Shaping a nanobody against an NTF2 fold protein

A phenylalanine on a beta strand is the one aromatic side chain in this site, among valines, leucines and threonines and a few charged residues. It belongs to the target, an NTF2 fold domain-containing protein from Microvirga aerophila. Every structure and binding outcome here comes from computational prediction, not measurement.

Target sequence: MTSSALAQVPAEVEACRLSGLTALKERSPSIEHLTFDMESLAISKANTRVEDTPIRMVIMGEAYLQREKSDKPNRFVCLVSDKGKVVLTFFTEQ

Starting nanobody: EVQLVESGGGLVQPGGSLRLSCAASGRTSGVILMGWFRQAPGQEREFVALIVTVVGIIDYSDSAKGRFTISRDNAKNTVYLQMNSLKPEDTGVYFCAAQRLYRSTFQYWGQGTQVTVSS

Predicted starting complex, target first:
Amino acid sequence: MTSSALAQVPAEVEACRLSGLTALKERSPSIEHLTFDMESLAISKANTRVEDTPIRMVIMGEAYLQREKSDKPNRFVCLVSDKGKVVLTFFTEQ
Amino acid sequence: EVQLVESGGGLVQPGGSLRLSCAASGRTSGVILMGWFRQAPGQEREFVALIVTVVGIIDYSDSAKGRFTISRDNAKNTVYLQMNSLKPEDTGVYFCAAQRLYRSTFQYWGQGTQVTVSS
Repeated sequence: MTSSALAQVPAEVEACRLSGLTALKERSPSIEHLTFDMESLAISKANTRVEDTPIRMVIMGEAYLQREKSDKPNRFVCLVSDKGKVVLTFFTEQ
Repeated sequence: EVQLVESGGGLVQPGGSLRLSCAASGRTSGVILMGWFRQAPGQEREFVALIVTVVGIIDYSDSAKGRFTISRDNAKNTVYLQMNSLKPEDTGVYFCAAQRLYRSTFQYWGQGTQVTVSS
């Protein structure tokens, strides 16, 4: 077994990445990669709701949407419910 | 069925200030994200500021940090953008946008309000 000691990525962060990639492909089908800048992440607990959906976690940070000549990241916001489901993923554009 | 109406744009000299307003009406209960974007002629629309409505978390573009302030009046479903120390580079049409839960993109946009910064 490899000794890959990757820093553990919270499951919610990976859920945000996967949901975000799916959403980006709907808008721009040529996008094939989404990478978070893990050092930029801000993860906060929440105790609130929107309509009937409890919101428990907010994740914000910087992300790279595709290999481009620009090196400027996009900022994102991701909200996660009490059941680990991504409720919102938003990306700003460069 | 969410309508967004911006106001507060205008002509101002460099170094001046403007306060933009965005009033949301209709079925606003599921709106969880509101923000401001701007577009200069010949440029792509760019992010300025956002607020995550139910938790009050705020983010700014690099060009807005330190000069612009986003705020919200929950009772009136209104979001504001206070713009100080304006520069000619801030000239453009400013759009308010809103996003509902379980959506991946902004679905609702205002018509925009013109901000012109020139001497």

Numbering is sequential along each chain, not by an antibody scheme. Mutations are always in the binder, and each mutant is built on and compared with the current lead, initially the starting nanobody.

S29Y replaces a CDR1 serine that hydrogen bonds to target Glu51. If it is introduced, binding is predicted to weaken. No reliable pose emerges; the bulky ring may be unable to reproduce serine's short-range bond.

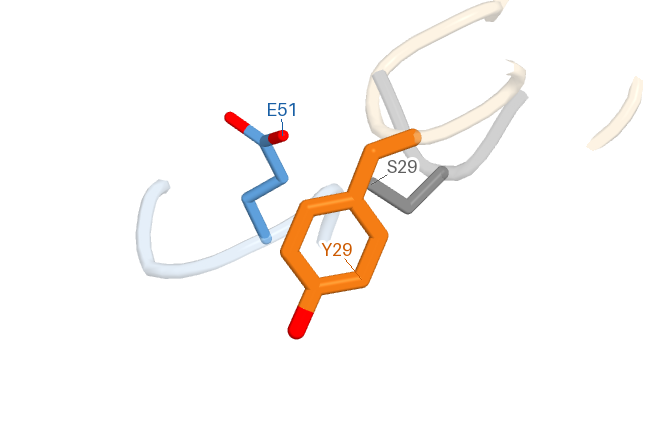
S29Y near target Glu51, with the old side chain gray, the new one orange and target residues blue. Dashes in these pictures mark polar contacts in a single prediction; some don't hold up in repeat predictions, and the text doesn't count them.

G30L and I32M come together in CDR1, where Gly30 grazes target Val50 and Glu51, and Ile32 rests on target Val50, Leu79 and Leu88. In terms of predicted binding, the pair is a large step backward. The complex cannot be modelled with confidence. Crowding is plausible, but either mutation could be responsible.

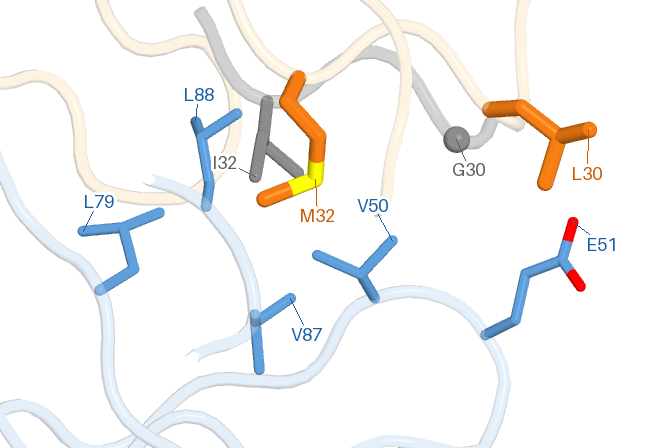
G30L and I32M with target Val50, Glu51, Leu79 and Leu88.

L101W enlarges a CDR3 leucine lying against target Val50 and Glu51. This mutant's modelled grip is much looser. It finds no convincing pose, which suggests that the indole ring is too big for the space.

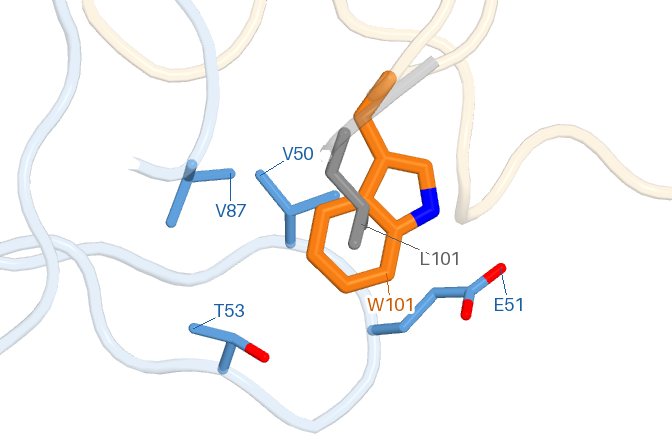
L101W with target Val50, Glu51, Thr53 and Val87.

I57L moves the branch point of a CDR2 side chain touching target Val58 and Met60. The computed result is tighter binding, and this becomes the current lead. Leu57 keeps both partners. Binder Val52 trades target Leu79 for Val77, Leu101 reaches target Thr53, and Tyr102 loses a backbone hydrogen bond to target Val87. Leucine's shape may let the interface settle more comfortably.

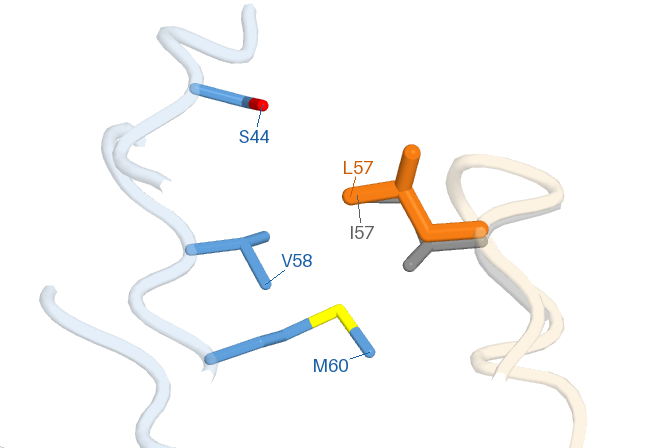
I57L with target Ser44, Val58 and Met60.

V54D puts a charge where a CDR2 valine meets target Thr48 and Val50. The mutant should bind less avidly than the current lead. Asp54 makes a backbone hydrogen bond to Thr48 but gives up the packing, and a carboxylate is probably costly to hold beside a nonpolar surface.

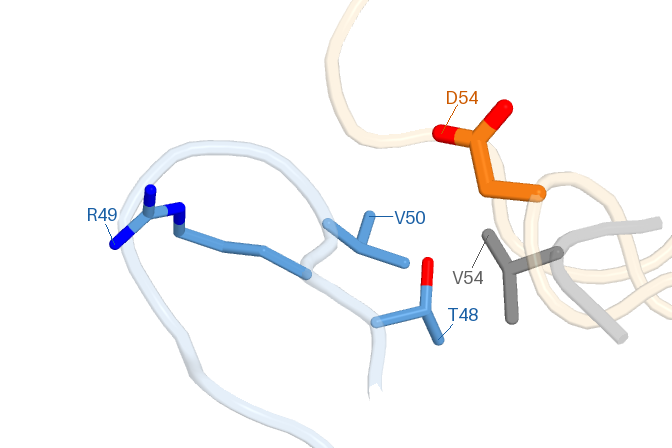
V54D with target Thr48, Arg49 and Val50.

V54A trims that same valine, while Q99L replaces a CDR3 glutamine resting on target Leu88. With both introduced, binding is expected to stay about the same. Ala54 hardly reaches the target, whereas Leu99 touches both Leu88 and Phe90, the site's phenylalanine. A loss and a gain may cancel, or both may be minor.

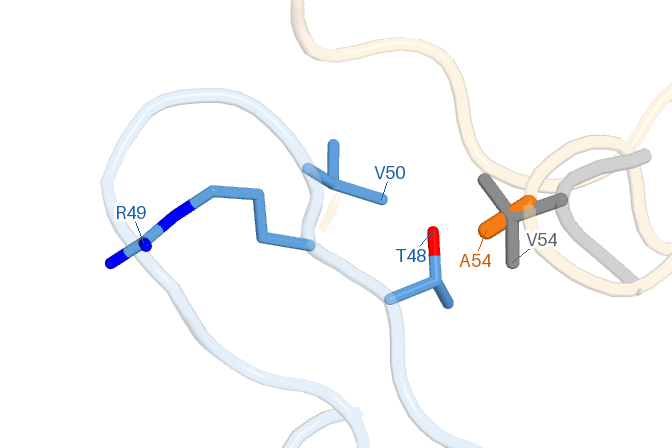
V54A with target Thr48, Arg49 and Val50.

L101G and F106N alter CDR3, where Leu101 now covers target Val50, Thr53 and Val87, and Phe106 lies on target Phe90. For predicted binding, this is a step backward. Gly101 makes only glancing contact, Asn106 makes no lasting contact, and binder Arg100 loses its salt bridge to target Glu51. Lost hydrophobic burial is the likely cost, though its division between the mutations is unknown.

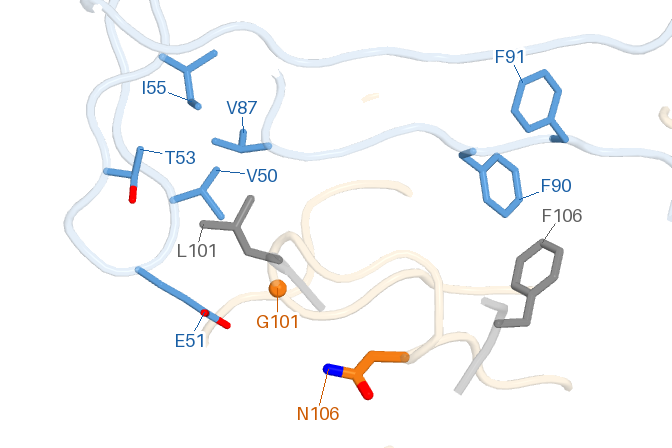
L101G and F106N with target Val50, Thr53, Val87 and Phe90.

V54A returns, shortening the side chain on target Thr48 and Val50, this time with S104Y at a CDR3 serine that has no stable partner. The predicted grip is about as tight as before. Ala54 again pulls away, and Tyr104 reaches target Glu26. Two neutral results suggest that position 54 accepts alanine more readily than aspartate.

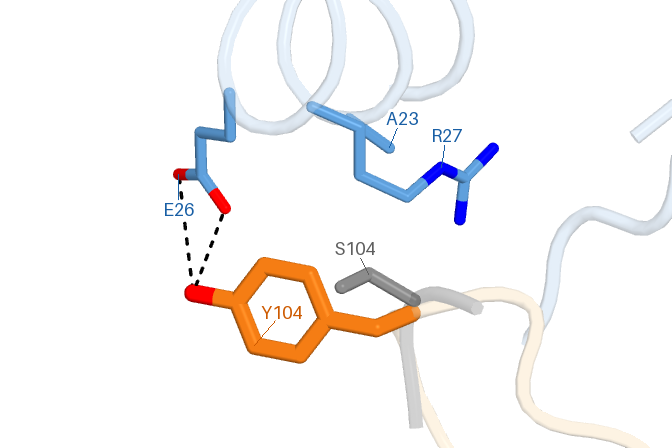
S104Y with target Ala23, Glu26 and Arg27.

L50R charges a CDR2 leucine that sits on target Val77, and S104G removes the unengaged serine side chain. Computed binding is far weaker, with no trustworthy pose. Burying arginine against a hydrophobic strand is a likely problem, although glycine could also loosen CDR3.

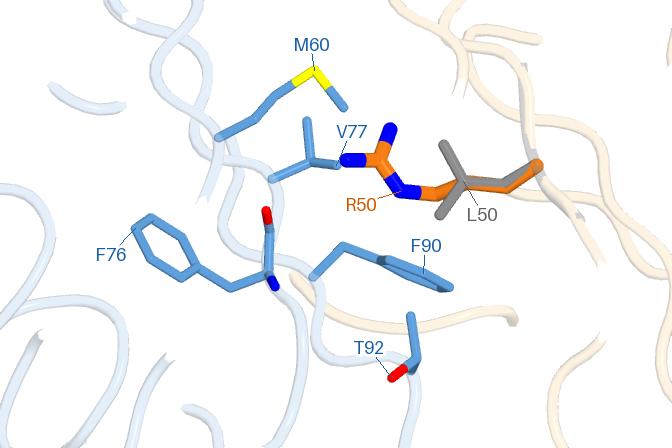
L50R with target Met60, Val77, Phe90 and Thr92.

I32V shortens the isoleucine on target Val50, Leu79 and Leu88. Y102F removes the hydroxyl from a CDR3 tyrosine that hydrogen bonds to target Thr53 and leans on Val87. This mutant should bind far more avidly, and both mutations enter the current lead. Val32 keeps Val50 and Leu79, while Phe102 packs against Thr53 and Val87 and restores the backbone bond to Val87. Slightly smaller side chains may seat the loops better, but neither mutation can be credited alone.

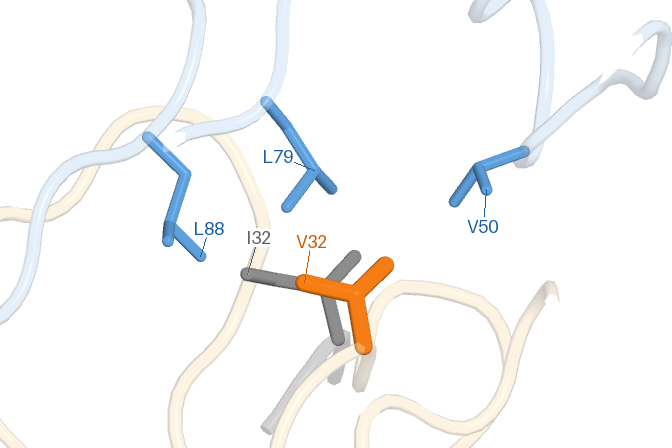
I32V with target Val50, Leu79 and Leu88.

S29R replaces the serine bonded to target Glu51, and L50G strips away the leucine now touching target Val77 and Phe90. If both are introduced, predicted binding weakens sharply. The binder shifts, Arg29 forms a salt bridge with target Asp52, and Gly50 only brushes Phe90. The new ion pair apparently cannot repay the lost hydrogen bond and packing.

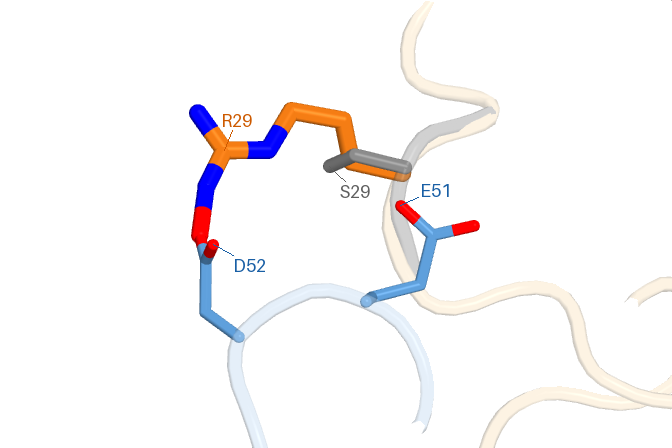
S29R with target Glu51 and Asp52.

G30A adds a methyl group to the glycine skimming target Val50 and Glu51. D59P replaces a CDR2 aspartate that touches target Met60 and forms a salt bridge with Arg75. Together they are a major predicted setback. Ala30 adds little contact, and Pro59 loses both partners. Proline may also distort the backbone, though a need for glycine at 30 cannot be excluded.

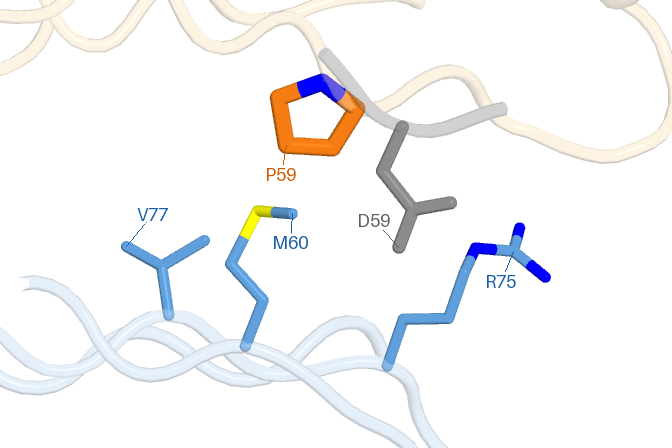
D59P with target Met60, Arg75 and Val77.

F102L exchanges the ring resting on target Thr53 and Val87, at the residue whose backbone bonds to Val87, for an aliphatic group. The modelled grip is essentially unchanged, and the current lead keeps phenylalanine. Leu102 scarcely touches either residue and lacks the bond, so those contacts appear dispensable.

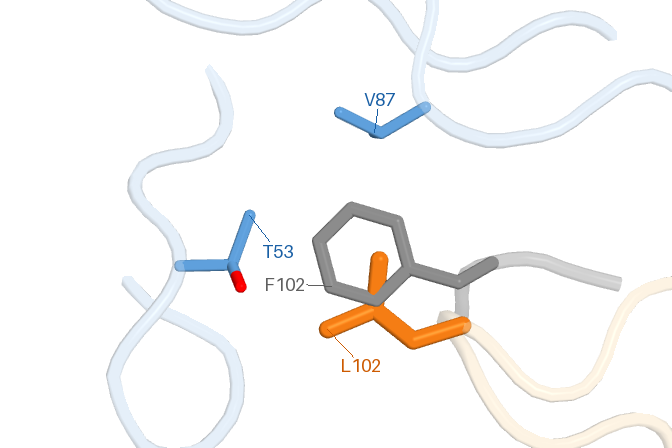
F102L with target Thr53 and Val87.

L33Y enlarges a CDR1 leucine on target Val77 and Phe90, while T105I replaces a CDR3 threonine against target Arg27. The calculation gives much weaker binding. The pose moves, Tyr33 lies on target Phe90 and Thr92, and Ile105 nearly loses Arg27. Binder Phe47, Leu50 and Val54 also shed contacts. The ring may wedge the surfaces apart, but its effect is not isolated.

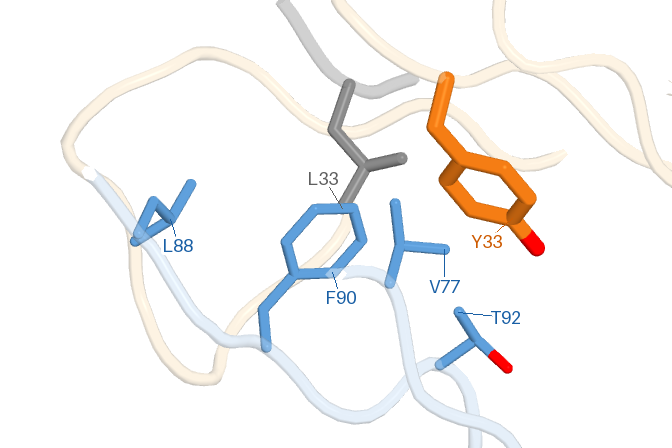
L33Y with target Val77, Leu88, Phe90 and Thr92.

L101V shortens the leucine that now spans target Val50, Thr53, Ile55 and Val87. The mutant should bind less avidly. Val101 retains Val50 and Val87 but misses Thr53 and Ile55, so reach seems to matter as well as hydrophobicity.

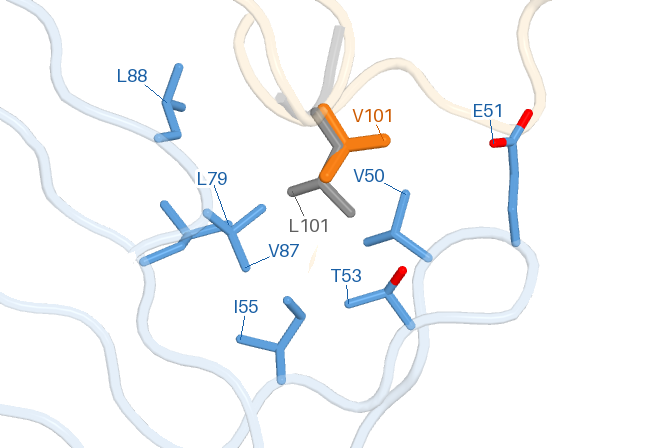
L101V with target Val50, Thr53, Ile55 and Val87.

L101A cuts the same leucine, in the same hydrophobic pocket, down to a methyl group. With it, binding is predicted to weaken. Ala101 barely meets target Val50 and Val87, and new contacts from binder Val32, Val52 and Val54 do not compensate. Taken with tryptophan and valine, this suggests a pocket sized for leucine.

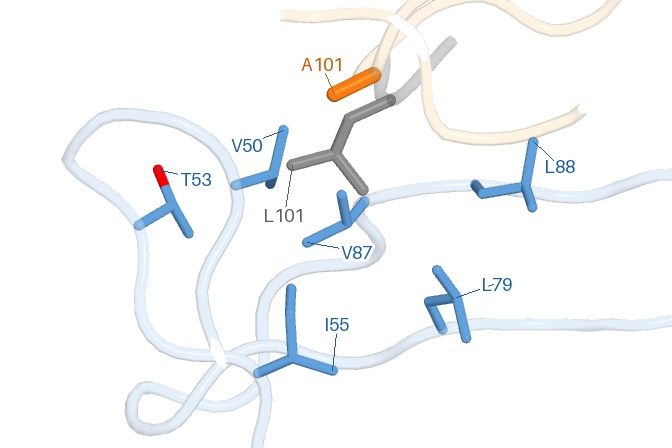
L101A with target Val50, Ile55, Val87 and Leu88.

I58T makes a CDR2 residue that just grazes target Met60 smaller and more polar. In terms of predicted binding, it is an improvement, and it joins the current lead. Thr58 is just as peripheral, while binder Leu33 loses target Val77 and Phe47 loses target Arg75. The contacts do not explain the gain.

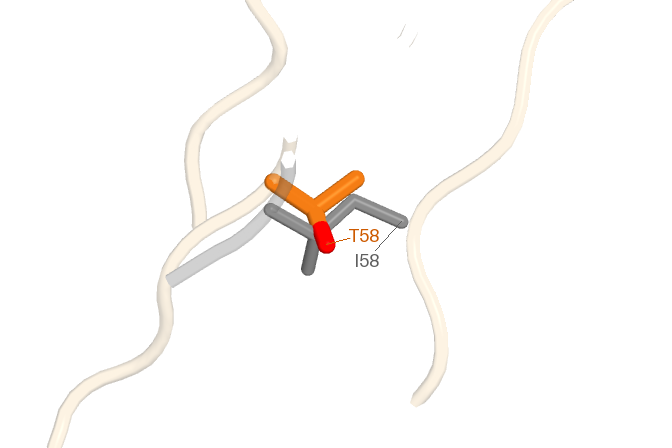
I58T, with no target residue close enough to be drawn.

Q99R replaces the glutamine that rests on target Leu88 and now hydrogen bonds to the backbone of target Thr89. S104T enlarges the serine lightly touching target Ala23, Arg27, Thr89 and Phe90. The computed grip is far looser, and no dependable pose is found. A long, charged side chain among nonpolar neighbours is the likelier culprit, though threonine may contribute.

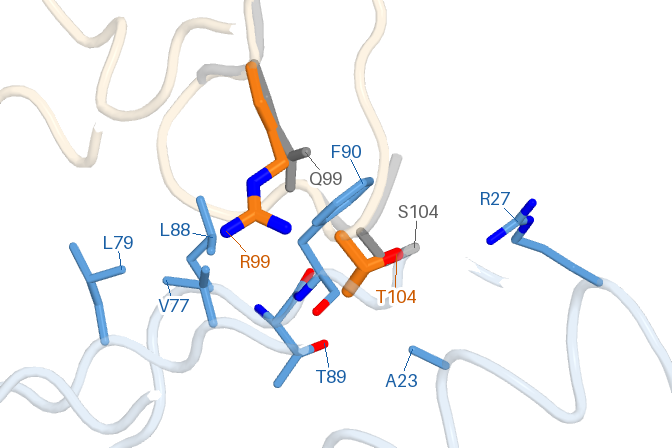
Q99R and S104T with target Ala23, Leu88, Thr89 and Phe90.

V52E charges a CDR2 valine at the edge of target Val58, Val77 and Leu79, while Q99R again replaces the glutamine on target Leu88 and Thr89. Computed binding is far weaker, again without a credible pose. Both mutations bring charge toward hydrophobic strands. Suspicion falls on the recurring Arg99, but it is never tested alone.

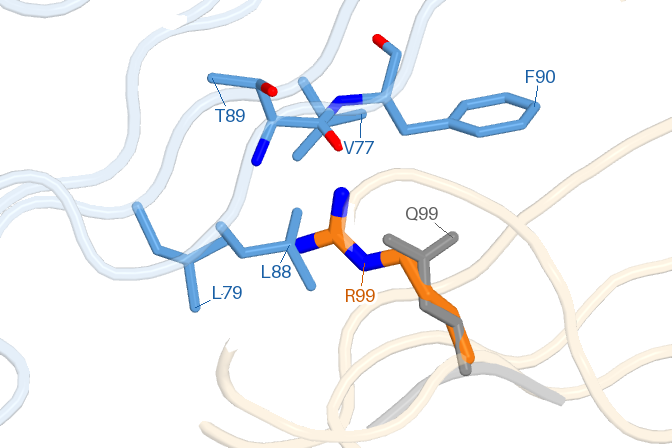
Q99R with target Leu79, Leu88, Thr89 and Phe90.

The best design overall carries I32V, I57L, I58T and Y102F. It is predicted to bind far better than the starting nanobody, with a confidently modelled interface.

Final nanobody: EVQLVESGGGLVQPGGSLRLSCAASGRTSGVVLMGWFRQAPGQEREFVALIVTVVGLTDYSDSAKGRFTISRDNAKNTVYLQMNSLKPEDTGVYFCAAQRLFRSTFQYWGQGTQVTVSS

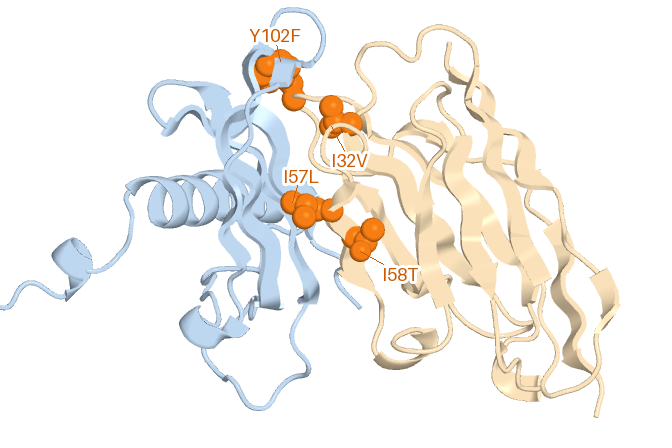
The final complex, with the target pale blue, the binder pale orange and side chains that differ from the start as orange spheres.

For this target, the predictions favor closely fitted hydrophobic side chains across the strands. The clearest preferences are leucine at binder position 101, against target Val50, Thr53, Ile55 and Val87, and leucine at 57, against target Val58 and Met60. Binder Leu33, Leu50 and Phe106 cover target Phe90, and Val32 meets target Val50, although mutations at these positions are tested only in pairs. Position 102 accepts phenylalanine or leucine, position 54 suits a small nonpolar residue, and position 58 prefers threonine to isoleucine.

The favored design also keeps polar contacts: binder Ser29 with target Glu51, Gln99 with the backbone of target Thr89, and Asp62 and the backbone of Tyr60 with target Arg75. The predictions argue against tyrosine at 29, aspartate at 54, and either tryptophan or a shorter side chain at 101. More tentatively, they discourage charge at 50, 52 and 99, added bulk at 30 and 33, and proline at 59.